Editing a nanobody against thioredoxin

The target is thioredoxin from Pseudomonadota: MAVVTLTKENFKETIENNAFVIVDFWAPWCDPCVAFTPTFEAAAAKNPDIVFGMVNTETDPEISDYFEVKQIPGLLVIRERAGIHAQVGEIGAPALDEIIKWAREFDMTAVREYYKAEDGKQ

The starting nanobody, numbered sequentially along its chain, is: QVQLVESGGGLVQPGGSLRLSCAASGFIISNNVMTWVRQAPGKGPEWIAVITVFRPPSRTDSTKGRFTISRDNAKNTLYLQMTSLKPEDTALYYCAKMGAKKYDFDYRGPGTQVTVSS

Every structure and binding outcome here comes from computation, not from experiment.

What does A100V, in the binder's CDR3, do to the starting design? Predicted binding is stronger. Valine keeps alanine's contact with target Glu105 and its backbone hydrogen bond to Asp107, and its larger, nonpolar side chain also reaches Trp102. This design becomes the parent sequence, the best so far, on which new edits are made and judged.

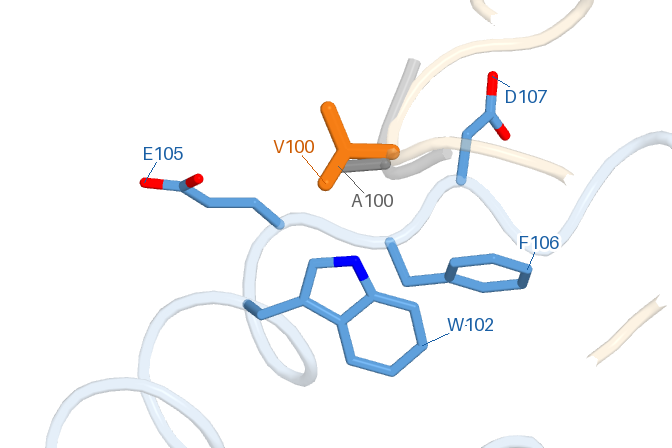
A100V is shown beside target Trp102, Glu105 and Asp107, with the old side chain gray, the new one orange and the target's residues blue. Dashes in these pictures mark polar contacts in a single prediction; the text counts only contacts that most of the models share.

How does N31M+P57T, spanning CDR1 and CDR2, fare? Predicted binding is about the same, so the parent sequence stays. Methionine keeps the backbone hydrogen bond to target Ala86 and adds contact with Val88, while threonine gives up proline's contact with target Tyr66. Gains and losses may cancel.

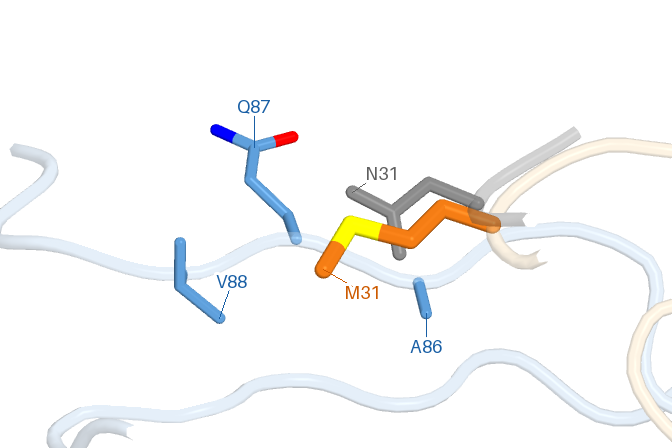
N31M is shown with target Ala86, Gln87 and Val88.

What follows from T52V in CDR2? It is expected to help, and it is kept. Both side chains lie against target Ala82, Val111 and Tyr115, and swapping a hydroxyl for a methyl probably suits this largely nonpolar patch. Binder Val50 also gains a backbone hydrogen bond to target Tyr115.

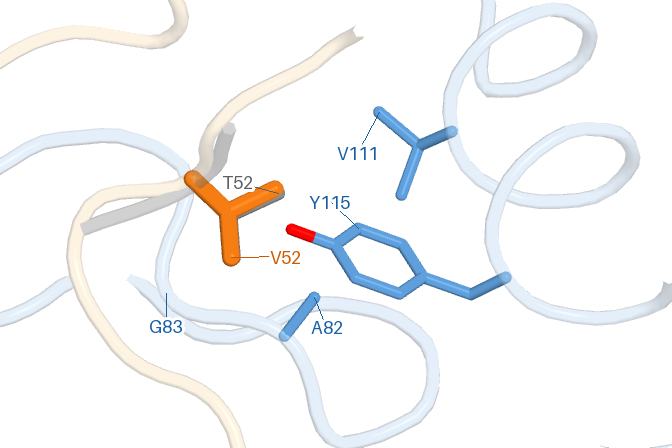
T52V is shown among target Ala82, Val111 and Tyr115.

What happens with V52T+V100P? Predicted binding is weaker, and both edits are dropped. Threonine loses contact with target Tyr115, and binder Val50 loses its hydrogen bond there. Proline still meets target Trp102 and Glu105 but not Phe106, which valine reaches in this parent sequence. Undoing the previous round is a plausible cause, though proline may contribute.

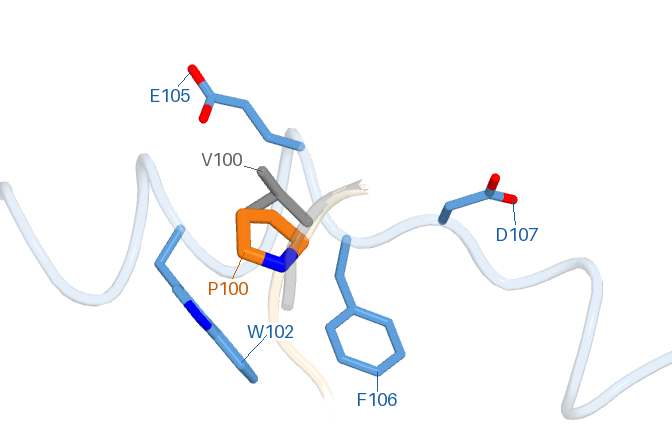
V100P is shown with target Trp102, Glu105, Phe106 and Asp107.

Does it matter if V100A restores the original alanine? The prediction hardly moves, and valine stays. Alanine loses target Trp102 and Phe106 but retains Glu105 and the backbone bond to Asp107. The contacts do not explain why valine's earlier advantage fails to show here.

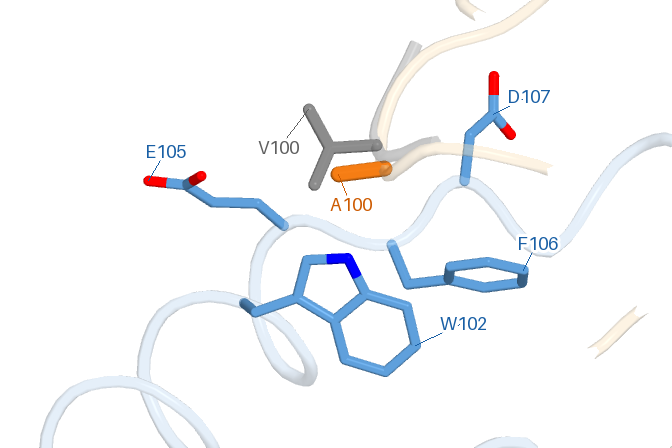
V100A is shown beside target Trp102, Glu105, Phe106 and Asp107.

What does R59T do in CDR2? It leaves predicted binding essentially unchanged and is not adopted. Neither arginine nor threonine holds a steady contact with the target at this stage, so there seems little to gain or lose.

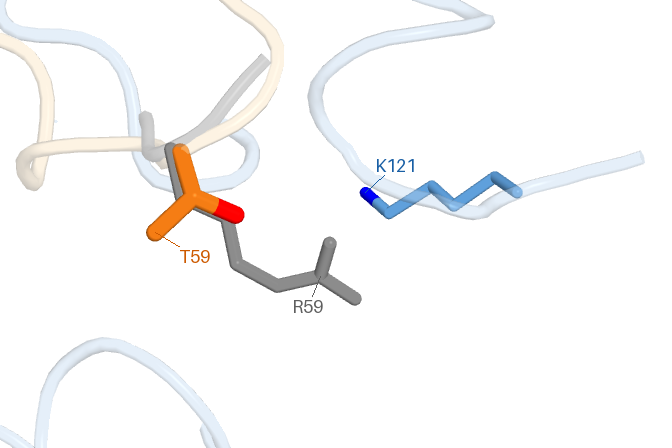
R59T is shown with target Lys121.

How does a polar side chain fare with V100N? Predicted binding holds level, so valine remains. Asparagine preserves the contacts with target Trp102, Glu105 and Phe106 and adds a hydrogen bond to Glu105, which may only repay the cost of taking its amide out of water.

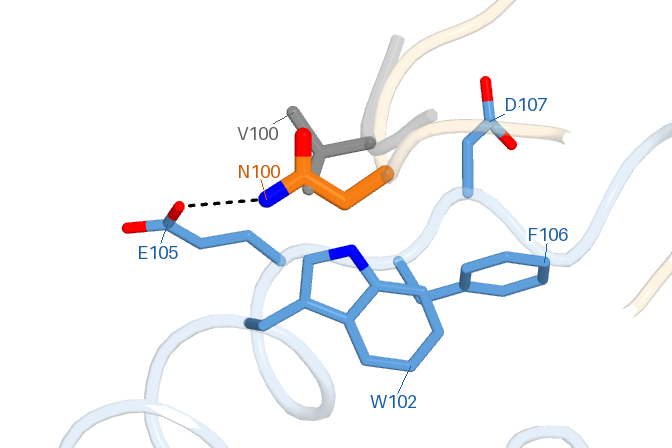
V100N is shown near target Trp102, Glu105, Phe106 and Asp107.

What comes of enlarging a CDR2 ring with F54W? Predicted binding is stronger, and the edit joins the parent sequence. Phenylalanine rests against target Tyr66 and Phe67, with a backbone hydrogen bond to Gly83. Tryptophan keeps these, extends to Ile15, Glu68 and Ile78, and hydrogen bonds to the backbone of Tyr66. Its broader ring probably fills the site better while supplying a donor that phenylalanine lacks.

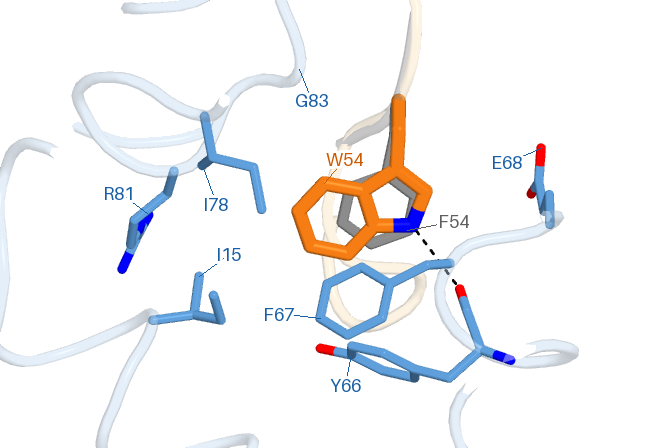
F54W is shown among target Ile15, Tyr66, Phe67, Glu68 and Ile78.

What is the effect of N32H+K102L, in CDR1 and CDR3? The pair is expected to help, and both are carried forward. Histidine, like asparagine, only grazes target Ile84 and His85. Lysine merely skirts target Asp107, Thr109 and Glu113, whereas leucine settles against Thr109. That closer fit could explain the gain, but neither edit is tested alone.

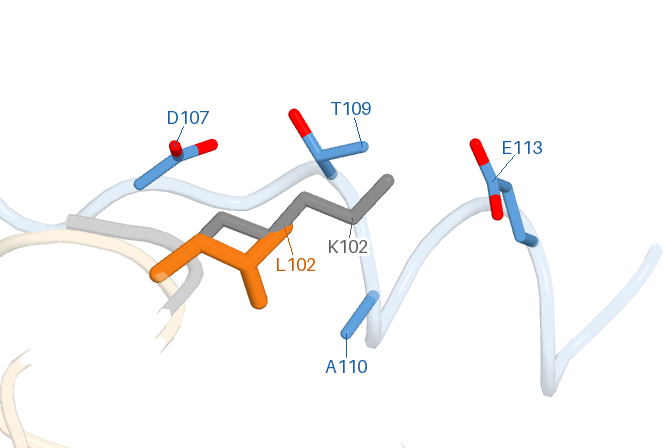
K102L is shown with target Asp107, Thr109 and Glu113.

What do two serines in CDR2, V50S+R59S, do? They weaken predicted binding and are discarded. Binder Val50 lies against target Ala110 and Tyr114, which serine scarcely reaches. Binder Arg59 by now hydrogen bonds to the backbones of target Glu80, Arg81 and Tyr115, and serine loses those bonds too. Either loss could matter.

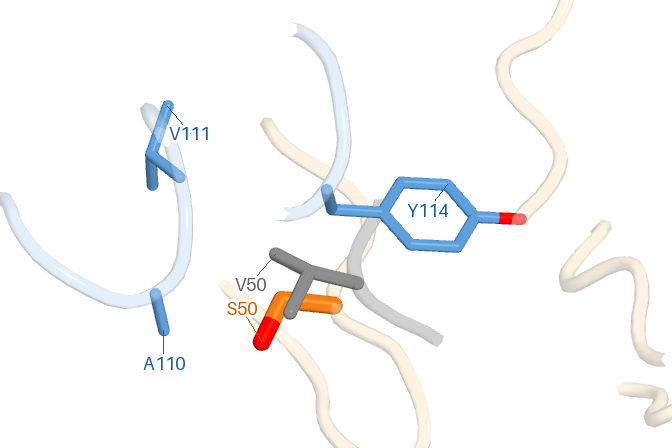
V50S is shown beside target Ala110, Val111 and Tyr114.

How does V52P+W54Y compare with the parent sequence? Its predicted binding is weaker, so it is set aside. Proline loses target Val111 and the backbone hydrogen bond to Tyr115. Tyrosine hydrogen bonds to target Tyr66 but no longer reaches Ile15, Glu68 or Ile78. Both sites appear less well filled, and the blame cannot be divided.

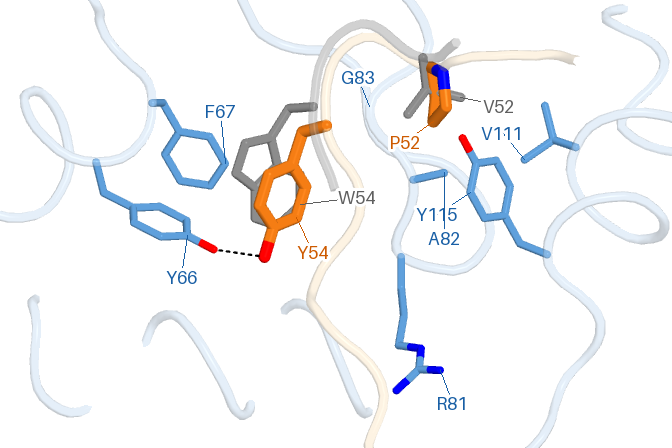
V52P+W54Y is shown with target Tyr66, Phe67, Ala82, Val111 and Tyr115.

What if R59M replaces arginine with a long, uncharged chain? Predicted binding is much the same, and arginine stays. Methionine lies along target Arg81 and Tyr115 without arginine's hydrogen bonds. Those bonds therefore seem replaceable, which hints that V50S mattered in the serine pair.

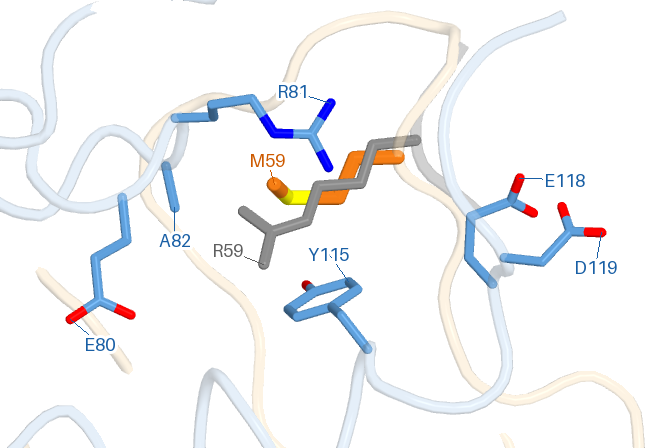
R59M is shown near target Glu80, Arg81 and Tyr115.

Where does N31P+G99I, in CDR1 and CDR3, lead? Predicted binding is far weaker, and neither edit is kept. Proline retains asparagine's contacts with target Ala86. Glycine only brushes target Phe106, while isoleucine makes a backbone hydrogen bond to Trp102, and binder Val100 loses touch with that ring. Such modest changes do not explain so large a drop, though both edits restrict the backbone and may strain their loops.

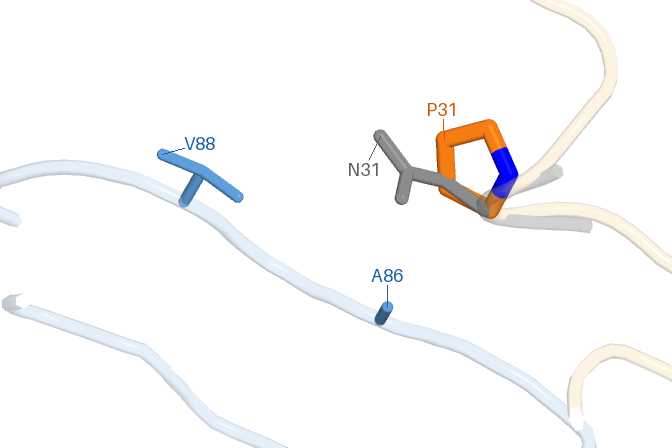
N31P is shown with target Ala86 and Val88.

What about V50M+P56Q, both in CDR2? This pair is expected to hurt and is left behind. Methionine adds target Val111 but loses the backbone bond to Tyr115. Glutamine keeps proline's contact with target Arg81 and adds hydrogen bonds to it and Glu16. However, binder Val52 loses target Ala82 and binder Trp54 loses target Glu68, so the larger side chains may unsettle their neighbors.

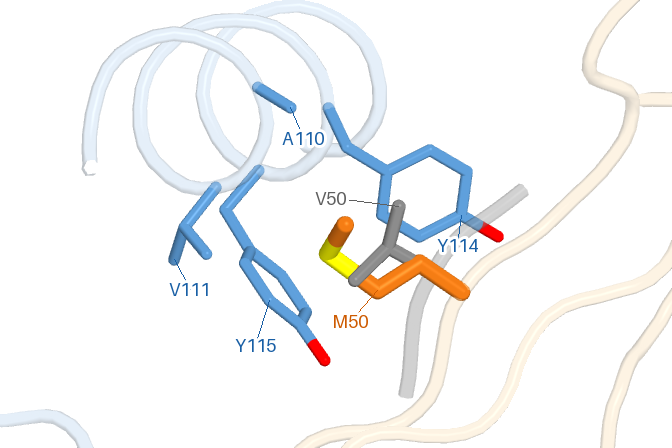
V50M is shown among target Ala110, Val111, Tyr114 and Tyr115.

Does removing a CDR2 charge with R55Q change anything? The edit is predicted to be neutral, and the parent sequence stands. Glutamine leans on target Tyr115 as arginine does, suggesting that this contact needs no charge.

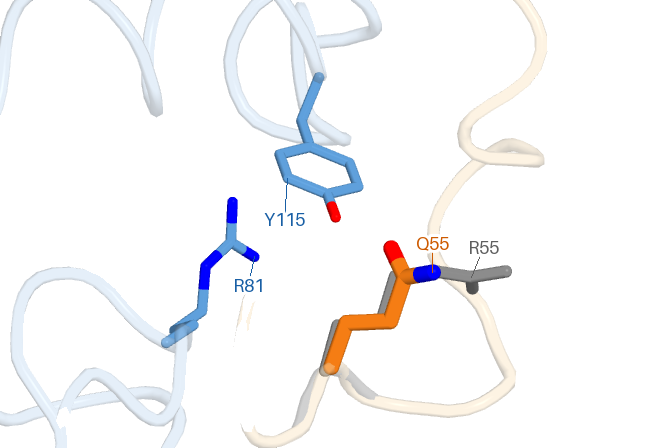
R55Q is shown beside target Arg81 and Tyr115.

What does G99I do alone? Predicted binding is weaker, so glycine stays. Isoleucine again bonds through its backbone to target Trp102 as binder Val100 loses that contact. V100A lost it without penalty, so crowding or lost flexibility seems a likelier cause. The drop is smaller than with N31P+G99I, implying that proline added harm there.

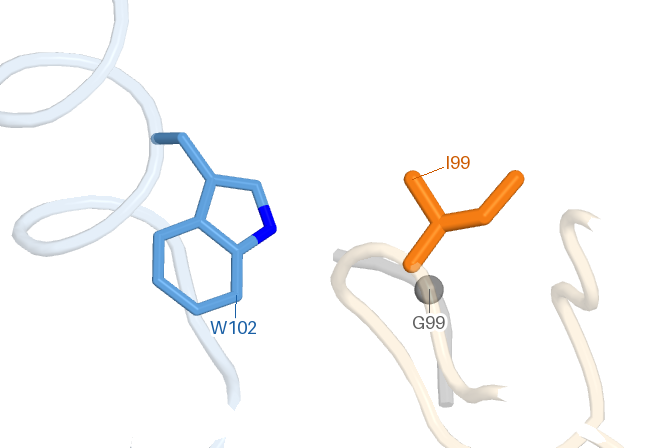
G99I is shown with target Trp102.

How does N31S+L102D turn out? It is expected to hurt and is not retained. Serine preserves the contacts with target Ala86. Aspartate gives up leucine's contact with target Thr109 and puts a negative charge near Asp107. Repulsion is a reasonable explanation, although this round does not isolate it.

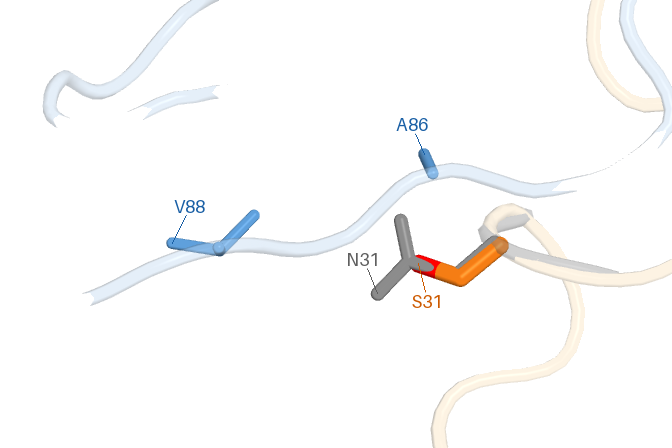
N31S is shown near target Ala86 and Val88.

What does H32F bring to CDR1? Predicted binding stays about level, and histidine remains. Phenylalanine sits against target His85, which histidine only grazes, but the closer contact apparently adds little.

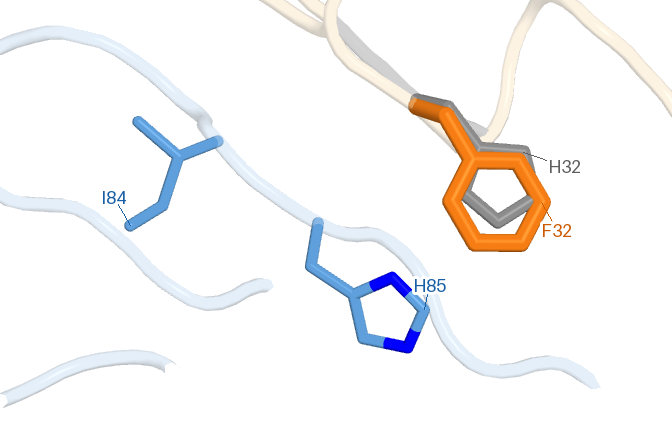
H32F is shown with target Ile84 and His85.

The best design overall carries N32H+T52V+F54W+A100V+K102L, with a confidently modelled interface and far stronger predicted binding than the start: QVQLVESGGGLVQPGGSLRLSCAASGFIISNHVMTWVRQAPGKGPEWIAVIVVWRPPSRTDSTKGRFTISRDNAKNTLYLQMTSLKPEDTALYYCAKMGVKLYDFDYRGPGTQVTVSS

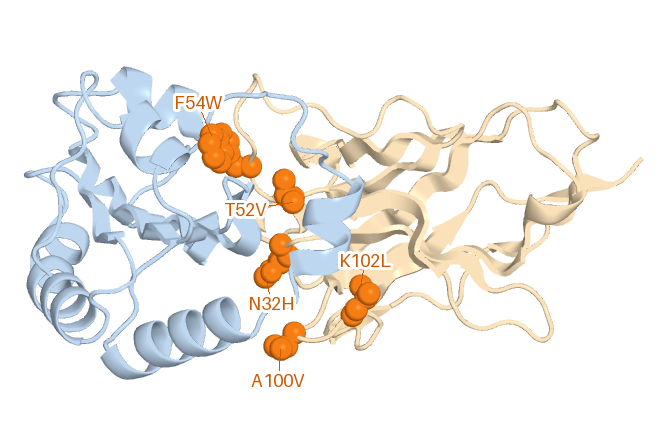
The final complex is shown with the target pale blue, the binder pale orange and the side chains that differ from the start as orange spheres.

The predictions favor a binder whose CDR2 fits this target with nonpolar side chains of suitable size. That means tryptophan at 54 against target Ile15, Tyr66, Phe67 and Ile78, valine at 52 against Ala82, Val111 and Tyr115, and probably valine at 50 against Ala110 and Tyr114. Backbone hydrogen bonds run from binder positions 31, 53, 54 and 100 to target Ala86, Gly83 and Asp107. In CDR3, the predictions favor glycine at 99 and, less certainly, leucine at 102 beside target Thr109.

Binder positions 32, 55, 59 and 100 tolerate some variety. The predictions count against isoleucine at 99 and, on the evidence of paired edits, against proline at 31 or 52, resizing Val50, and placing an acid near target Asp107.